Target, cysteine-rich DPF motif domain-containing protein 1-like isoform X1 from Limulus polyphemus (possibly a single domain): MEQATGDENNDENCCRKFTCYMCGMTETFHYFGKRPPFLKSILFLEDVYLAKDPFSPAGEGIFLLLGGHCSLCKNIVCQAEECSIYFSKRFCLSCAKDNSLQFPPELRKAIKMSST

Starting antibody Fv: VH: DVQLQESGPSLVKPSQTLSLTCSVTGDSITRSSWSWIRKFPGNRLEYMGYVYNEEDMGYNPSLKSRISITRDTSKNQYYLDLNSVTTEDTATYYCANNDFDYWGQGTLVTVSA VL: DIVLTQSPATLSVTPGNSVSLSCRASQSVSNILHWYQQKSHESPRLLIKFAAFLMSGIPSRFSGSGSGTDFTLSINSVETEDFGMYFCQQDSSLPFTFGGGTKLEIK

The site combines aromatic target residues (Y31, F32, F87, F91, F103), basic ones (K34, R35, K74, K89) and polar ones such as D47, S71 and S88. Every structure and binding outcome here comes from a model, and none has been measured.

Antibody residues are labelled VH or VL and numbered sequentially along each chain. Each candidate is made from, and compared with, the parent sequence, meaning the best design so far.

## Candidate 1: VH 56

VH D56, in CDR-H2, only grazes target K34. What does VH D56P do?

Prediction: The mutation is expected to hurt, and the parent sequence stays. The model cannot place this candidate reliably, so its contacts are unknown. Proline removes a negative charge near a lysine and restricts the backbone, and either could be the cause.

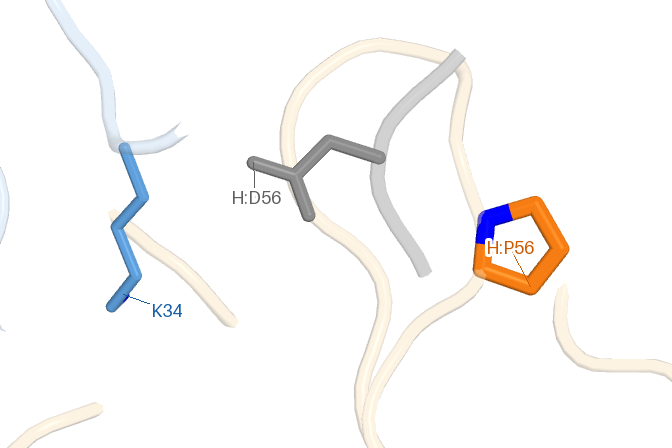
VH D56P laid onto the parent's pose near target K34, with the old side chain gray, the new one orange and target residues blue. Here and below, any dashes link polar atoms that lie close in one sampled model; the description keeps to bonds found in a majority of the models.

## Candidate 2: VH 99

In CDR-H3, VH D99 rests against target K74 and forms a salt bridge with it. How does VH D99G fare?

Prediction: It ranks lower and is dropped. No dependable pose emerges, but glycine cannot replace the charge pairing, and its flexibility may also loosen the loop.

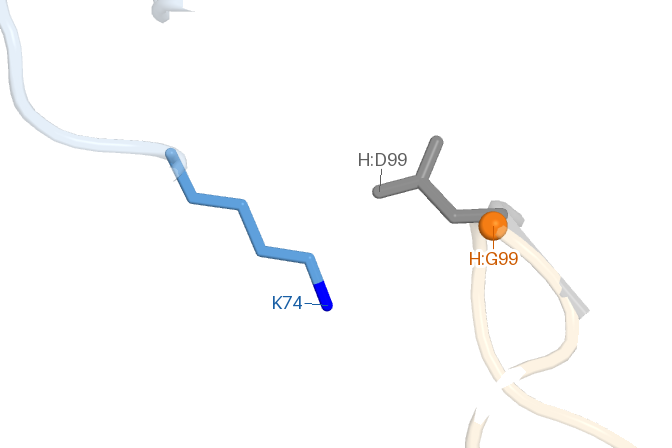
VH D99G laid onto the parent's pose, with target K74.

## Candidate 3: VH 58

VH G58, in CDR-H2, has no lasting contact with the target. What follows from VH G58D?

Prediction: This mutation is predicted to stabilize the complex and joins the parent sequence. The aspartate forms a salt bridge with target R35 and lies against target L43. The gain probably comes from offering the arginine an opposite charge where there was no side chain.

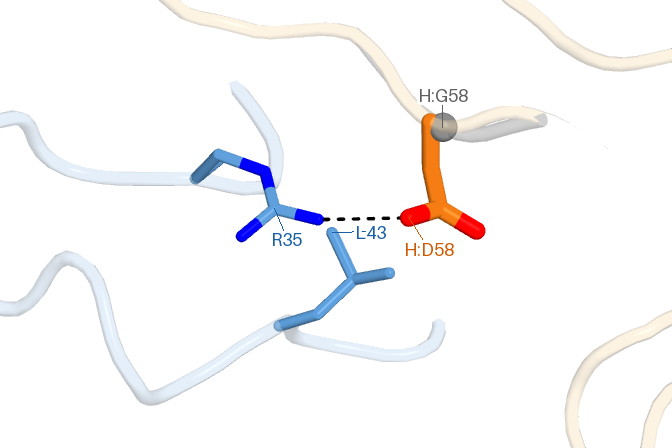
VH G58D with target R35 and L43, the old binder laid onto the new pose.

## Candidate 4: VL 32

VL I32, in CDR-L1, sits against target S88. What is the effect of VL I32L?

Prediction: Leucine is predicted to boost binding and is carried forward. It keeps the contact with target S88 and also reaches target K89. Leucine branches farther from the backbone than isoleucine, which may let it meet the hydrocarbon stretch of the lysine.

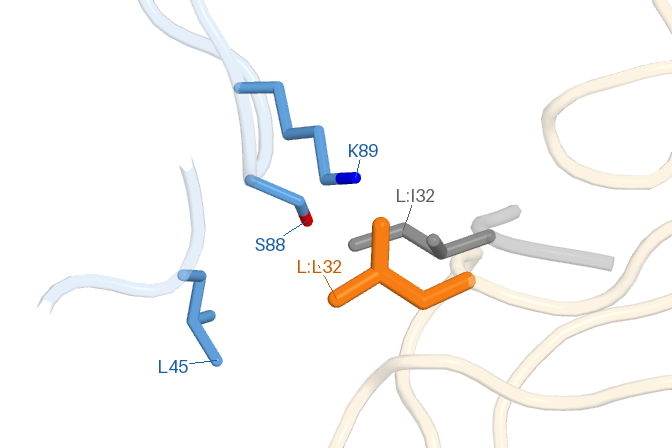
VL I32L with target L45, S88 and K89.

## Candidate 5: VH 50

The ring of VH Y50, in CDR-H2, leans on target K34. How does VH Y50L compare?

Prediction: The two rank about level, so tyrosine stays. Leucine makes no consistent target contact. VH Y52 also loses its packing with target F32, while VH S33 and VH D56 lose hydrogen bonds to target D47 and K34, respectively. The contacts do not explain why these losses cost so little.

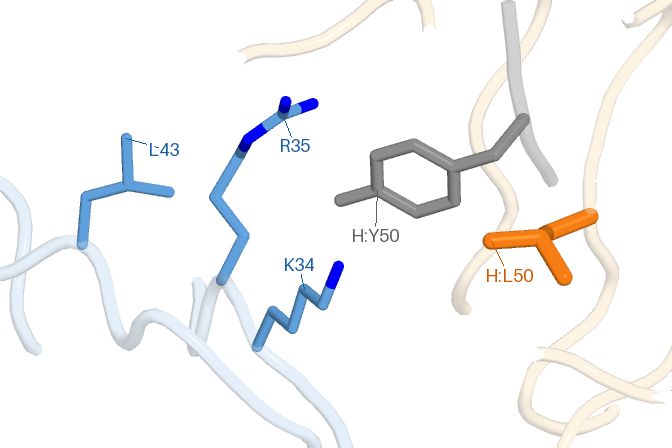
VH Y50L with target K34, R35 and L43.

## Candidate 6: VH 52 and VL 49

VH Y52, in CDR-H2, packs against target F32. Framework residue VL K49 hydrogen-bonds to the backbone of target S71 but lies near the like charge of target K74. What happens with VH Y52F/VL K49E?

Prediction: The pair is predicted to destabilize the complex, and neither mutation is kept. VH F52 contacts target F32 and G33, and VH D58 settles against target L43. However, VL E49 merely brushes target S71, L72 and K74. The salt bridge from VH D101 to target K74 disappears, as does the VH S33 backbone hydrogen bond to target D47. Lost polar contacts may outweigh any relief of repulsion, though neither mutation can be blamed alone.

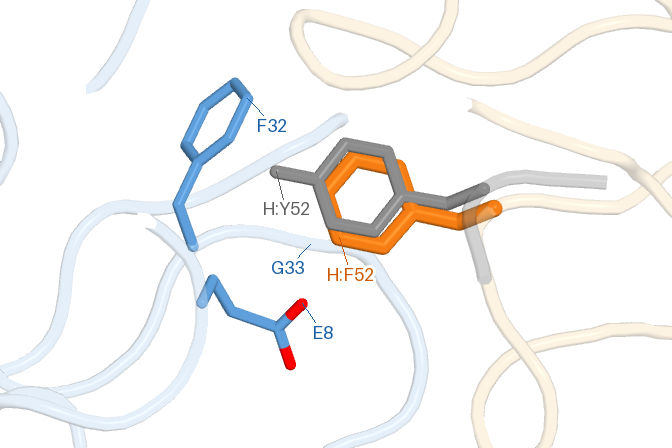
VH Y52F with target E8, F32 and G33.

## Candidate 7: VL 32

VL L32 lies against target S88 and K89. What does VL L32Q change?

Prediction: Glutamine is predicted to diminish binding, so leucine remains. Contact with target S88 survives and VL L94 picks up target L45, but position 32 no longer reaches target K89. Isoleucine misses that lysine too, suggesting that leucine's advantage lies in shape as well as hydrophobicity.

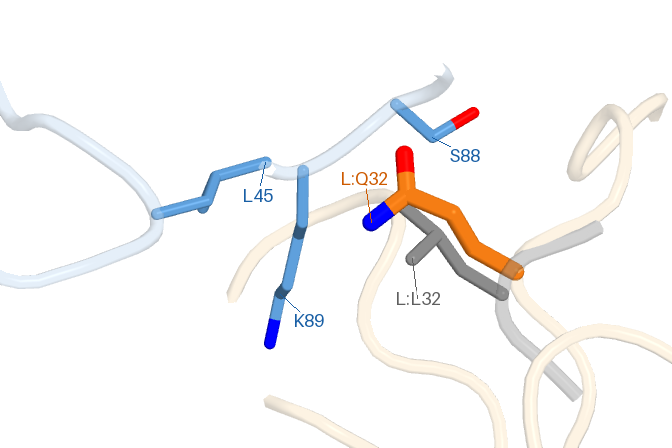
VL L32Q with target L45, S88 and K89.

## Candidate 8: VH 32

VH S32, in CDR-H1, makes only faint contact with target F32 and D47. Where does VH S32T rank?

Prediction: It ranks about the same and is not adopted. Threonine hydrogen-bonds to target D47, but such a bond may do little more than replace one with water.

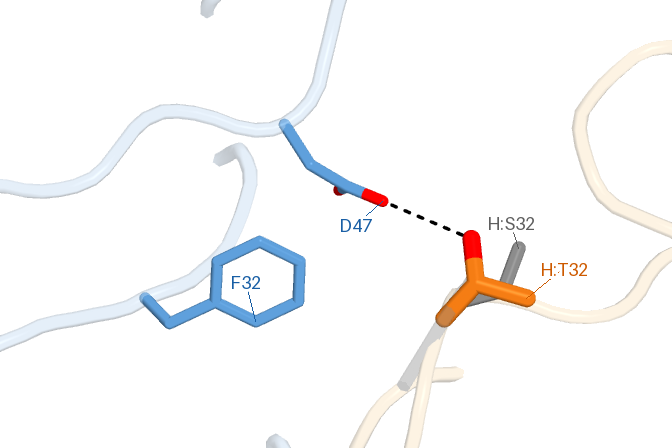
VH S32T with target F32 and D47.

## Candidate 9: VL 92

VL S92, in CDR-L3, just skims target L45. What comes of VL S92L?

Prediction: Little change in binding is expected, and serine stays. Leucine also only skims target L45, so it probably buries little extra surface. A new contact elsewhere, between VH T30 and target D7, brings no evident benefit.

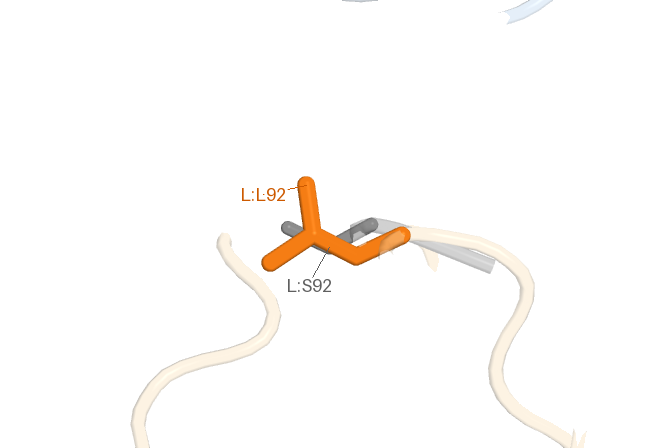
VL S92L, with no target residue close enough to be drawn.

## Candidate 10: VL 31

In the parent sequence, VL N31 of CDR-L1 packs against target F87 and hydrogen-bonds to target S88. How does VL N31V fare?

Prediction: Valine ranks lower and is discarded. It still meets target F87, but both this position and neighboring VL S30 lose their hydrogen bonds to target S88. Asparagine likely suits the spot because it serves the ring and the serine together.

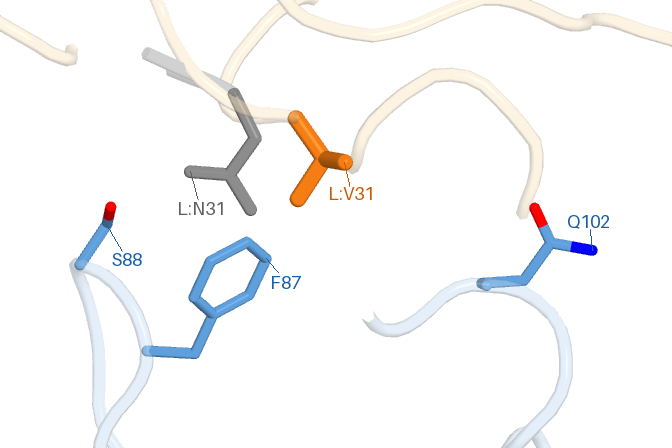
VL N31V with target F87, S88 and Q102.

## Candidate 11: VH 57

VH M57, in CDR-H2, hydrogen-bonds through its backbone to target R35. What does VH M57I do?

Prediction: The ranking hardly moves, and methionine is retained. Isoleucine has only slight contact with target R35, without the hydrogen bond. That bond may contribute little, perhaps because VH D58 already engages the arginine.

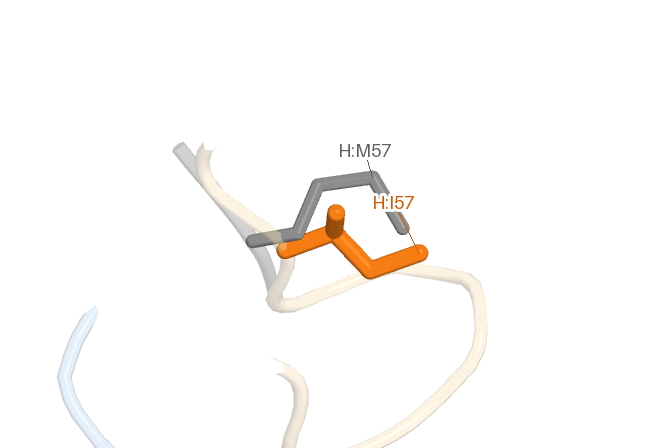
VH M57I, with no target residue near enough to be drawn.

## Candidate 12: VH 30

VH T30, in CDR-H1, lightly brushes target F32. What follows from VH T30F?

Prediction: Phenylalanine is expected to hurt and is set aside. It only grazes target D11, while VH D58 gains packing with target L43. These contacts offer no clear explanation, although a large ring left mostly exposed could be unfavorable.

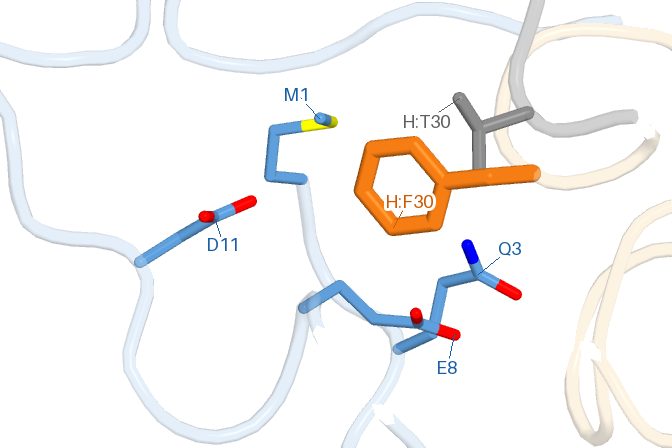
VH T30F with target M1, Q3, E8 and D11.

## Candidate 13: VL 50

VL F50, in CDR-L2, rests on target S71, K89 and F91. What is the effect of VL F50M?

Prediction: Methionine is predicted to stabilize the complex and enters the parent sequence. It keeps target K89 and F91 and trades target S71 for S88. VL F53 gains contact with target F87, although VL S30 loses its hydrogen bond to target S88. A flexible chain may fit here better than a rigid ring, letting the neighboring phenylalanine settle in.

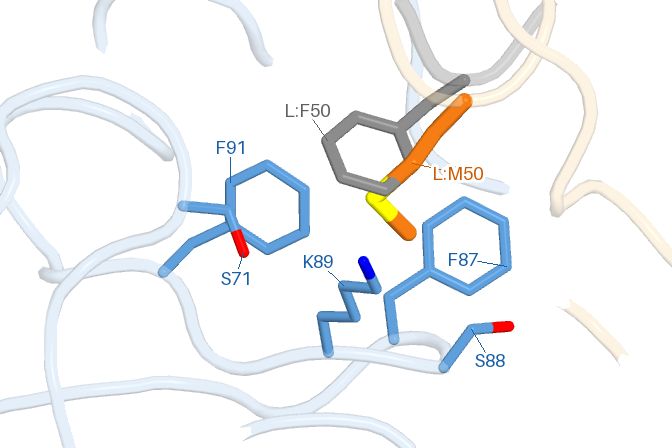
VL F50M with target S71, F87, S88, K89 and F91.

## Candidate 14: VL 91

VL D91, in CDR-L3, forms a salt bridge with target K89. How does VL D91P compare?

Prediction: It is predicted to diminish binding sharply, and aspartate stays. Proline loses the salt bridge and scarcely reaches target L45. Packing also disappears between VL M50 and target S88, and between VH E55 and target P37. Losing the charge pair probably matters, and proline may distort the loop too.

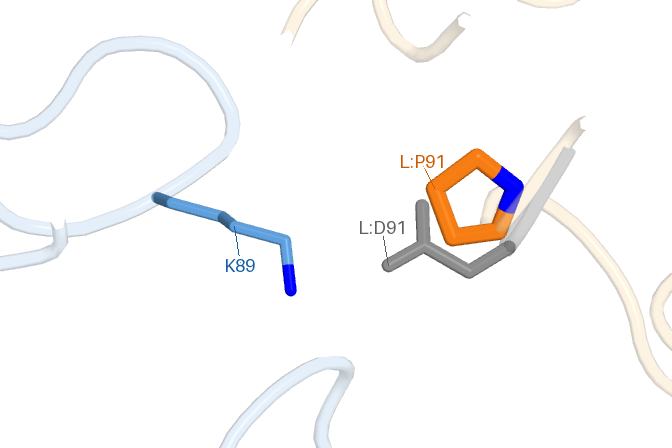
VL D91P with target K89.

## Candidate 15: VH 30

VH T30 still has only marginal contact with target F32. What happens with VH T30E?

Prediction: This candidate ranks roughly level with the parent sequence, which stands. Glutamate is just as marginal against target F32. Given the phenylalanine result, this looks like an edge position that accepts polar side chains more readily than a bulky ring.

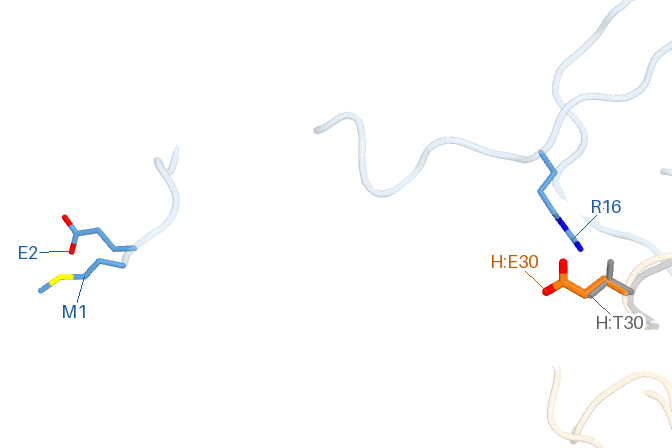
VH T30E with target M1, E2 and R16.

## Candidate 16: VH 97

VH N97, in CDR-H3, sits at the fringe of target K74. What does VH N97R change?

Prediction: It is expected neither to help nor to hurt appreciably, and is not kept. Arginine puts a positive charge near target K74. The nearby VH D99 and VH D101 may offset the repulsion.

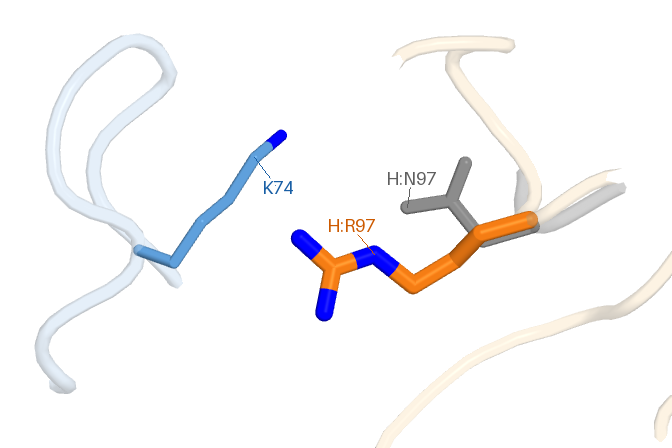
VH N97R with target K74.

## Candidate 17: VH 32 and VH 52

VH S32 lightly touches target F32 and D47, while VH Y52 lies against target F32. What comes of VH S32D/Y52V?

Prediction: Together they are predicted to boost binding, and both are kept. VH V52 contacts target F32 and G33. VH S33 gains a hydrogen bond to target K34, VH N53 gains one to target Y31, and VH D56 packs against that tyrosine. On the other side, VH D32 sits near the like charge of target D47, and VL M50 loses contact with target S88. The smaller valine may let CDR-H2 draw closer, but neither mutation is tested alone, so the credit cannot be divided.

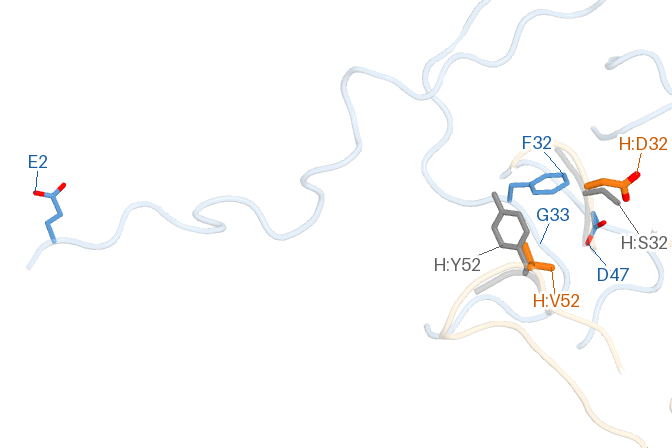
VH S32D/Y52V with target E2, F32, G33 and D47.

## What the target wants

The best design carries VH S32D/Y52V/G58D and VL I32L/F50M. It ranks far higher than the start, and its interface is modelled with confidence.

Final sequence: VH: DVQLQESGPSLVKPSQTLSLTCSVTGDSITRDSWSWIRKFPGNRLEYMGYVVNEEDMDYNPSLKSRISITRDTSKNQYYLDLNSVTTEDTATYYCANNDFDYWGQGTLVTVSA VL: DIVLTQSPATLSVTPGNSVSLSCRASQSVSNLLHWYQQKSHESPRLLIKMAAFLMSGIPSRFSGSGSGTDFTLSINSVETEDFGMYFCQQDSSLPFTFGGGTKLEIK

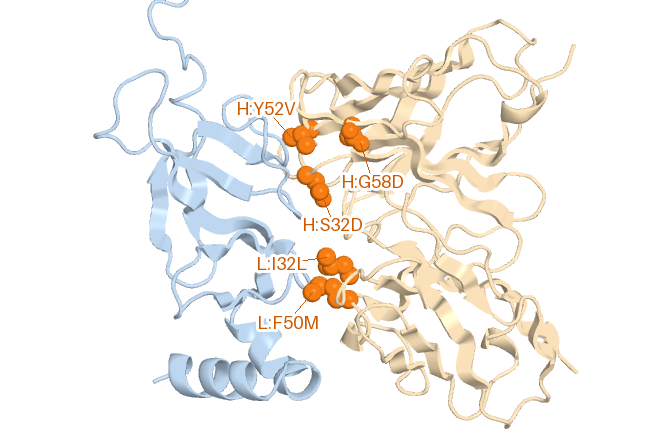
The final complex, with the target pale blue, the binder pale orange and side chains that differ from the start as orange spheres.

The predictions favor acidic side chains facing the target's basic residues: VH D58 at R35, VH D99 and D101 at K74, and VL D91 with VH D99 at K89. VH D56 also belongs to the core, lying along target Y31 and G33 to R35.

They also favor well-fitted hydrophobic packing. VL L32 meets target S88 and K89, VL M50 meets target K89 and F91, and the ring of VL F53, though never varied, spans target L72, F87, F91 and the N99 to F103 stretch. VL 31 is best left as a hydrogen-bonding partner for target S88. Valine at VH 52, against target F32 and G33, is supported only alongside VH D32.

The predictions argue against proline at VH 56 or VL 91, glycine at VH 99, glutamine at VL 32, valine at VL 31, phenylalanine at VH 30 and the VH Y52F/VL K49E pair. Single changes at lightly touching positions mostly leave predicted binding where it is, even when they add a hydrogen bond.